# Side-chain chemistry at an antibody interface with a bacterial HPr domain-containing protein

A surface that mixes acidic and basic side chains is hard to complement, because a charge that pairs with one residue may repel its neighbor. This site on a bacterial HPr domain-containing protein poses that problem across its β-strands, with a loop and a partly nonpolar helix alongside. The binder is an antibody Fv. All structures and effects on binding are computed rather than measured, and may be mistaken.

Target sequence: MIEKEVDITNKVGLHARAASLLVEAAHKFRSRIWIEKDGQVADGKNIMSLLLLAADKGSSIKIRTKGSDAAEAVQTLVRLVKNKFGEE

Starting design: VH: EVQLVESGGGLVKPGGSLRLSCAASGFTISDYYMHWVRQTPEKRLEWVATIRDGKGKTYFPDSVKGRFTISRDNAKNSLYLQMNSLRAEDTAVYYCARLLYDEEEGSAVGLDVWGQGTTVTVSS VL: DIVMTQTPLSLSVTPGQPASISCKSSQRLVQNIGITMLNWYLQKPGQSPQLLIYYASSRFSGVPDRFSGSGSGTDFTLKISRVEAEDVGVYYCMQNLGMRVTFGGGTKVEIK

Numbering is sequential along each chain and follows no antibody scheme. Antibody residues are marked heavy or light, and unmarked residues belong to the target. Each variant is compared with the baseline, the best design up to that point.

## The light-chain loops and heavy CDR-H2

The first variant combines light I33K and M99E. Light Ile33 rests against strand residues Val41, Ala42 and Asp43, and light Met99 against loop residues Asp38 and Gly39. The modelled interaction gets much weaker. No reliable pose emerges, but both edits put charge into nonpolar contacts, and the glutamate may repel Asp38.

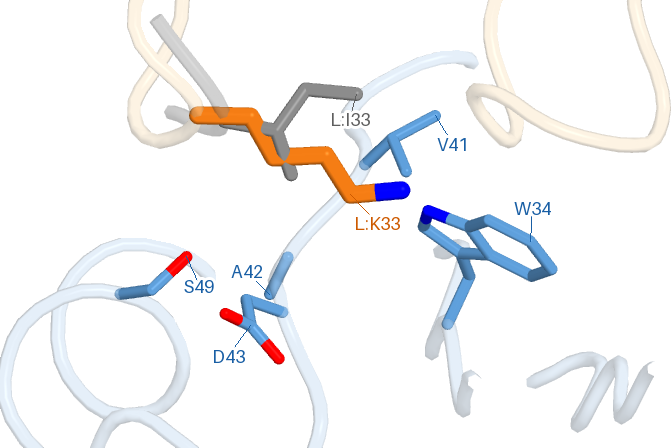
Light I33K is overlaid on the earlier pose near Val41, Ala42 and Asp43, with the old side chain gray, the new one orange and target residues blue. Throughout, dashed lines are the polar contacts of just the one model drawn; some don't hold up in repeat predictions, and the text doesn't count them.

Heavy D53W replaces an aspartate that forms a salt bridge with Lys62 while lying near the like-charged Glu3. The result is a far weaker modelled interaction, with an uncertain pose. The salt bridge may be worth more than any relief from repulsion.

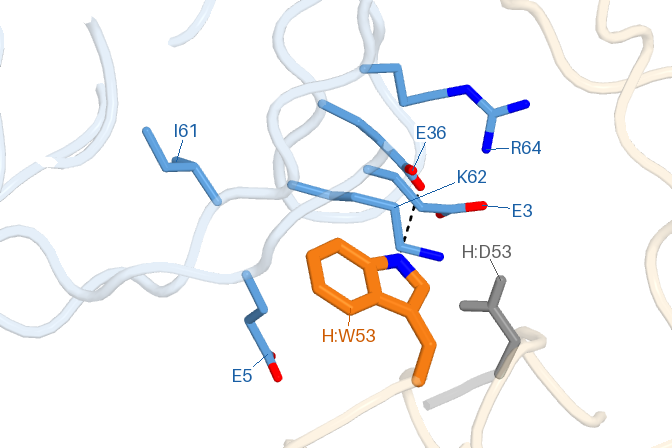
Heavy D53W is shown among Glu3, Glu5, Lys62 and Arg64.

Light I33L reshapes the side chain lying along Val41 to Asp43, while light L97H replaces a leucine that grazes Gly39 and Gln40. Together they weaken the modelled interaction. The new contacts are unresolved, and either the shifted branching or the polar ring could be responsible.

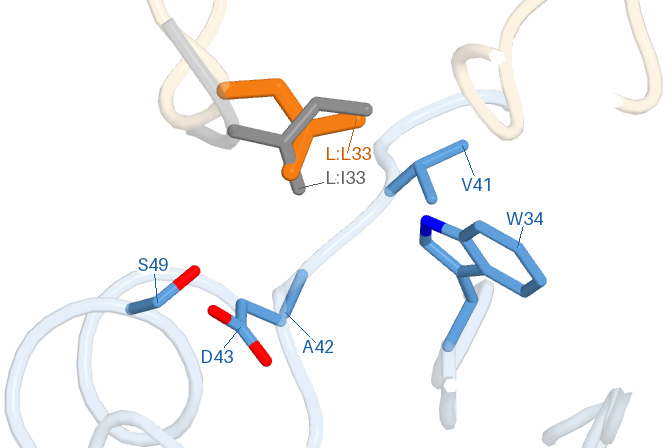
Light I33L is shown beside Val41, Ala42 and Asp43.

Heavy D53L puts a medium-sized nonpolar residue in place of the partner of Lys62. The modelled interaction weakens sharply, and the antibody cannot be placed reliably. Since leucine fares like tryptophan, lost charge is a likelier cause than bulk alone.

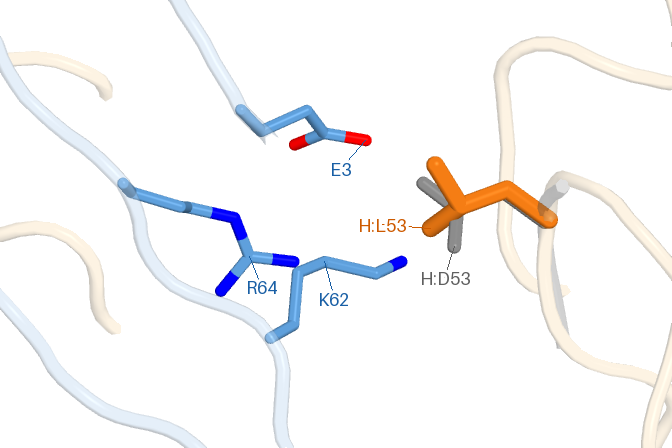
Heavy D53L is overlaid on the earlier pose near Glu3, Lys62 and Arg64.

The next variant pairs light Q31L with M99N. Light Gln31 hydrogen-bonds to the Val41 backbone, and light Met99 covers Asp38 and Gly39. A much weaker modelled interaction follows, without a dependable pose. A leucine side chain cannot make that hydrogen bond, and asparagine offers less packing surface, so either may contribute.

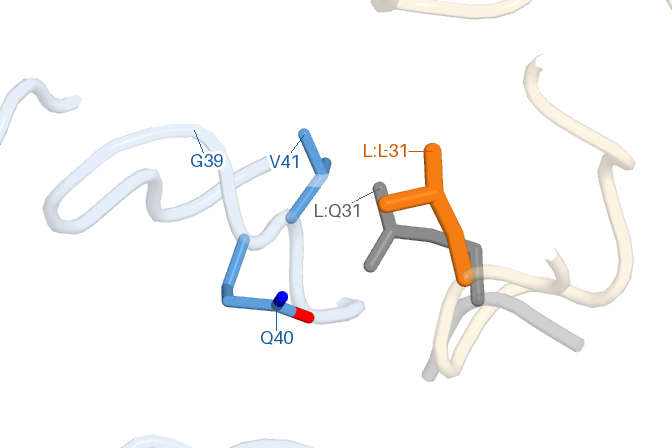
Light Q31L is shown with Gly39, Gln40 and Val41.

Heavy Y101W enlarges a CDR-H3 ring that lies against Arg64, and light I33D changes the isoleucine over Val41 to Asp43. The modelled interaction becomes far weaker. The geometry is uncertain; an acid beside Asp43 is plausibly unfavorable, but the tryptophan's share is unknown.

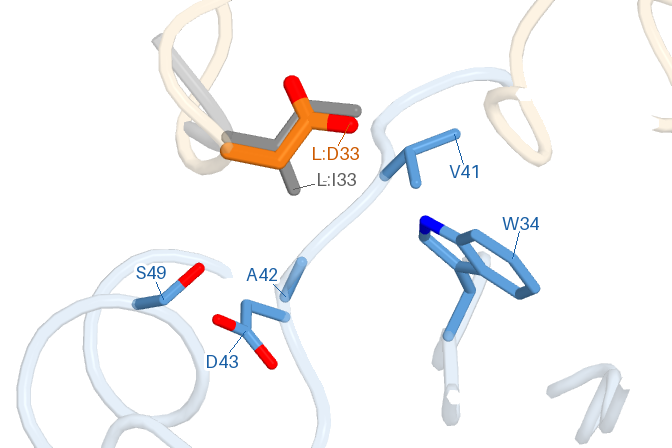
Light I33D is shown near Trp34, Val41 and Asp43.

Heavy D53R reverses the charge facing Lys62, and light I33L accompanies it at the Val41 strand. This pair greatly weakens the modelled interaction and leaves the pose unsettled. Arginine would trade a salt bridge for repulsion, though the leucine may also carry a cost.

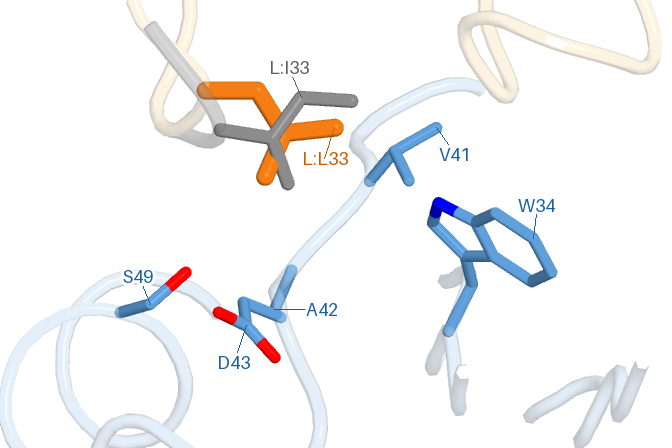
Light I33L is shown with Val41, Asp43 and Ser49.

Heavy Y59N shortens a tyrosine that both leans on Asp38 and hydrogen-bonds to it. The modelled interaction gets weaker. No trustworthy structure results, but asparagine may be too short to reach the acid.

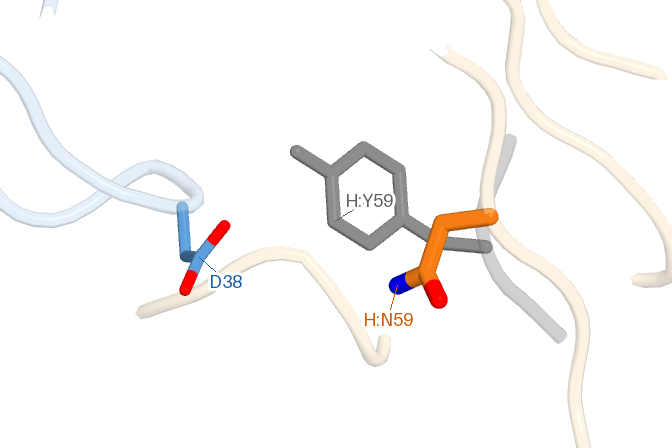
Heavy Y59N is shown opposite Asp38.

Heavy D53P exchanges the aspartate near Glu3 and Lys62 for proline. The modelled interaction is much weaker, and its geometry unclear. Proline may distort the loop, although the loss common to every replacement here is the negative charge.

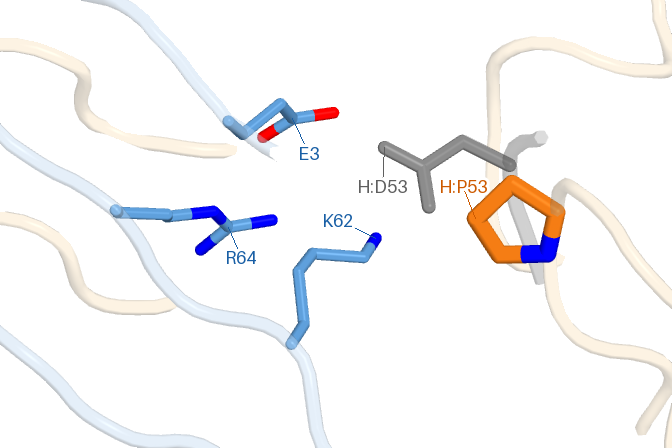
Heavy D53P is shown with Glu3, Lys62 and Arg64.

## The Trp34 strand and the nearby helix

Heavy E105L alters a CDR-H3 residue whose backbone hydrogen-bonds to Trp34. The modelled interaction weakens greatly, with no reliable pose. Leucine retains the same backbone groups, so this contact does not explain the result.

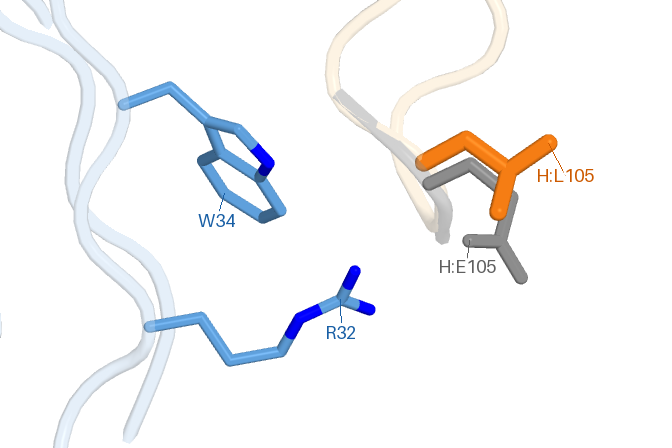
Heavy E105L is shown beside Arg32 and Trp34.

Light N32P, still made on the starting design, replaces an asparagine that touches Leu52 on the helix. The modelled interaction gets stronger, and this variant becomes the baseline. Light Pro32 nestles against Gln40, Val41, Ala42, Leu52 and Leu53, and its backbone hydrogen-bonds to Ser49. Light Ile33 also gains a main-chain hydrogen bond with the Val41 backbone. The compact ring probably fills the space between strand and helix while steadying CDR-L1.

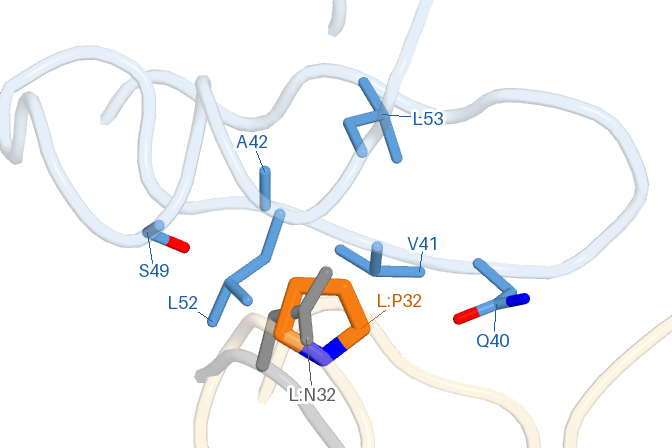
Light N32P is shown among Val41, Ala42, Ser49, Leu52 and Leu53.

## The charged sheet and its margins

Heavy K55R changes a lysine lying against Glu5, and heavy A108Y enlarges an alanine with no consistent target contact. The modelled interaction is much stronger, and both edits are carried forward. Heavy Arg55 forms salt bridges with Glu5 and Asp7 and hydrogen-bonds to the Glu5 backbone. Heavy Tyr108 hydrogen-bonds to Glu36 and Arg64 and sits against Glu36 and Gly39. Arginine's broad charged group and tyrosine's reach both seem suited to this polar surface, but their contributions cannot be separated here.

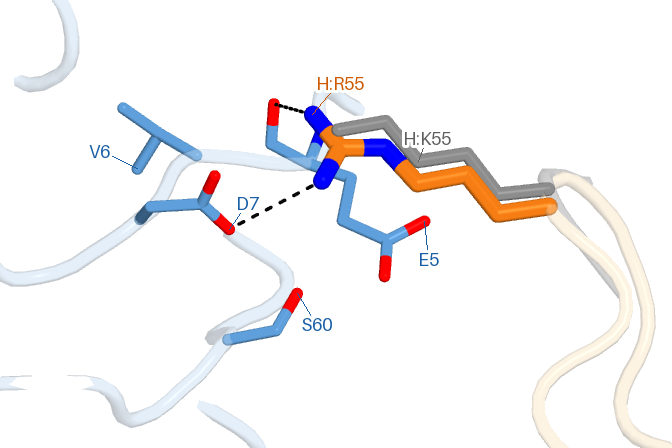
Heavy K55R is shown with Glu5, Asp7 and Ser60.

Heavy E103D shortens a residue touching Met1, while light P32K replaces the proline between strand and helix. The outcome is a far weaker modelled interaction. Heavy Asp103 still touches Met1. Light Lys32 hydrogen-bonds to Gln40 but lacks the packing against Val41 and Leu53, and light Gln31 and light Ile33 lose their hydrogen bonds to Val41. These losses suggest a disturbed CDR-L1, although neither edit is tested alone.

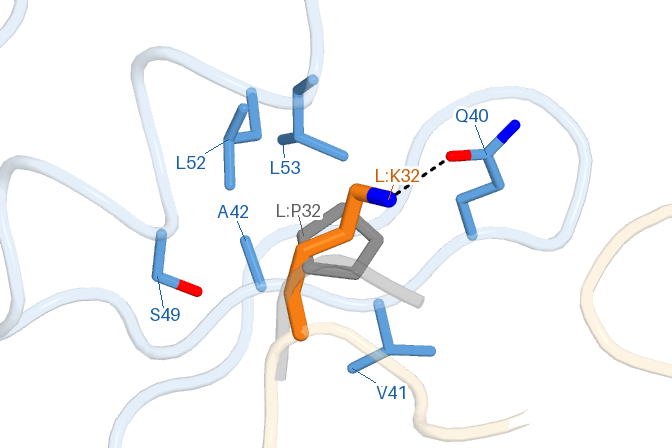
Light P32K is shown near Gln40, Val41, Ser49 and Leu52.

Heavy R52Q and Y59R come next. Heavy Arg52 pairs with Glu5 but lies near the positive Lys62, and heavy Tyr59 hydrogen-bonds to Asp38. The modelled interaction strengthens, so both edits join the baseline. Heavy Gln52 only brushes the target, while heavy Arg59 forms a salt bridge with Asp38. Heavy Asp53 gains a salt bridge with Arg64, and heavy Tyr33 a hydrogen bond to the Gly39 backbone. In exchange, heavy Tyr101 loses a hydrogen bond to Arg64, and light Met99 its contact with Gly39. Moving positive charge away from Lys62 and toward Asp38 plausibly outweighs those losses.

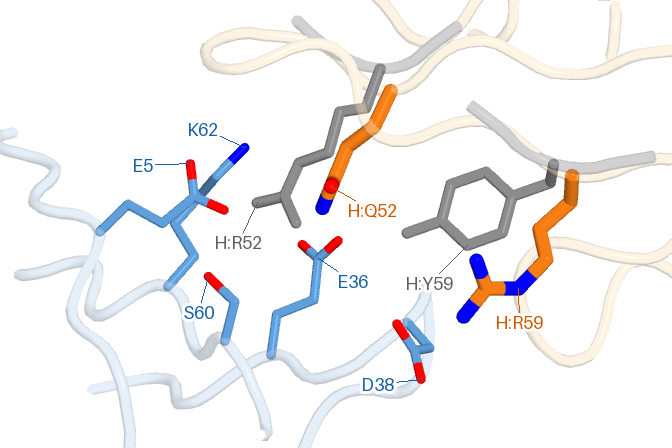
Heavy R52Q and Y59R are shown with Glu5, Asp38 and Lys62.

Heavy R55K restores lysine where arginine now engages Glu5, Asp7 and Ser60. With it, light G98N adds a side chain where glycine skims Asp38 to Gln40. The modelled interaction weakens. Heavy Lys55 keeps the Asp7 salt bridge but loses the one to Glu5 and the hydrogen bond to Ser60. Light Asn98 makes little contact, and light Met99 shifts from Asp38 to Gly39. Lysine's more limited bonding or the rearranged light-chain contacts could account for the decline.

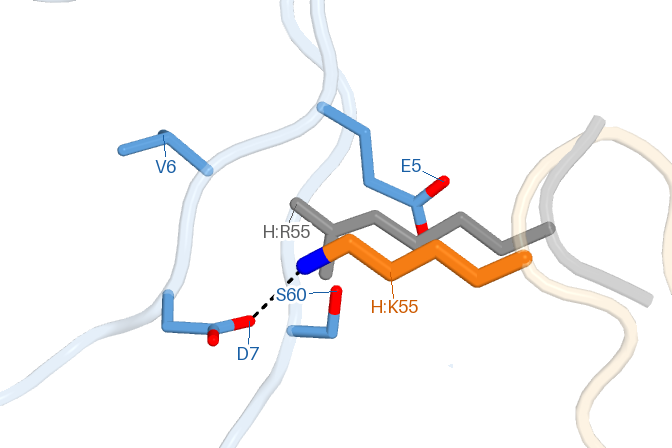
Heavy R55K is shown beside Glu5, Asp7 and Ser60.

Heavy Q52S trims a glutamine in marginal contact with Glu5, Glu36 and Lys62. The modelled interaction is essentially unchanged, and the baseline keeps glutamine. Serine makes no persistent contact, which suggests that glutamine contributes little directly.

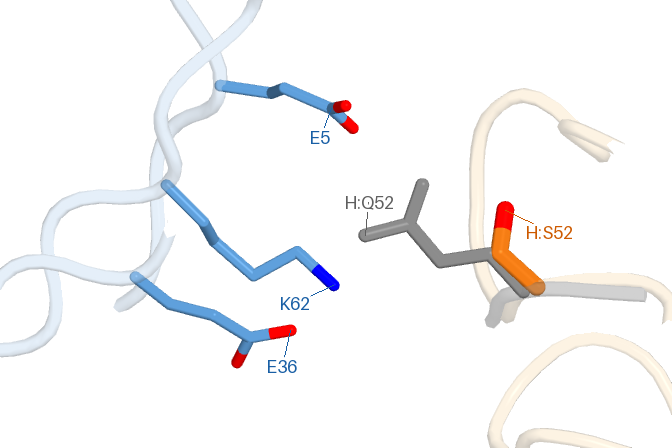
Heavy Q52S is shown near Glu5, Glu36 and Lys62.

Heavy R55Y replaces the arginine spanning Glu5 and Asp7, and heavy G106D replaces a glycine that lightly touches Trp34 and Val41. The modelled interaction gets much weaker. Heavy Tyr55 merely rests against Glu5. Heavy Asp106 contacts Trp34 and pairs with Lys66, but heavy Glu105 loses its backbone bond to Trp34, and heavy Asp53 its bridge to Arg64. Both the missing positive charge and a displaced CDR-H3 may matter.

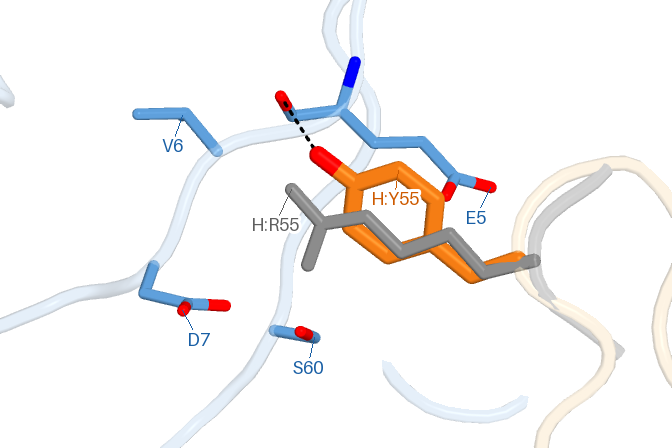
Heavy R55Y is shown with Glu5, Val6 and Asp7.

## The whole interface

The best design carries light N32P and heavy R52Q, K55R, Y59R and A108Y. Its modelled interaction is much stronger than that of the starting design, and its interface is predicted with confidence.

Final design: VH: EVQLVESGGGLVKPGGSLRLSCAASGFTISDYYMHWVRQTPEKRLEWVATIQDGRGKTRFPDSVKGRFTISRDNAKNSLYLQMNSLRAEDTAVYYCARLLYDEEEGSYVGLDVWGQGTTVTVSS VL: DIVMTQTPLSLSVTPGQPASISCKSSQRLVQPIGITMLNWYLQKPGQSPQLLIYYASSRFSGVPDRFSGSGSGTDFTLKISRVEAEDVGVYYCMQNLGMRVTFGGGTKVEIK

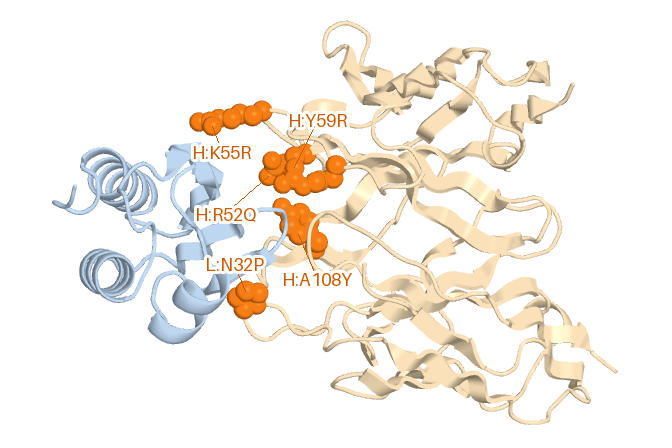
The final complex is shown with the target pale blue, the antibody pale orange and side chains that differ from the start as orange spheres.

The predictions favor charges matched to their immediate neighbors: aspartate at heavy 53 for Lys62 and Arg64, arginine at heavy 55 for Glu5 and Asp7, and long basic residues at heavy 57 and 59 for Asp38. In that setting, heavy 52 can be a neutral glutamine or serine. Tyrosines at heavy 33 and 108 supply hydrogen bonds to Glu36. On the light chain, the predictions favor proline at 32 between strand and helix, flanked by glutamine at 31 and isoleucine at 33, which hold the Val41 backbone.

The clearest things to avoid, each tested alone, are removing the acid at heavy 53, shortening heavy 59 to asparagine and placing leucine at heavy 105. Paired edits give less certain warnings against charge at light 32 or 33, polar replacements for light Met99 and loss of heavy Arg55. Overall, the predictions favor long polar side chains and local charge pairing over the sheet, with compact nonpolar packing beside the helix.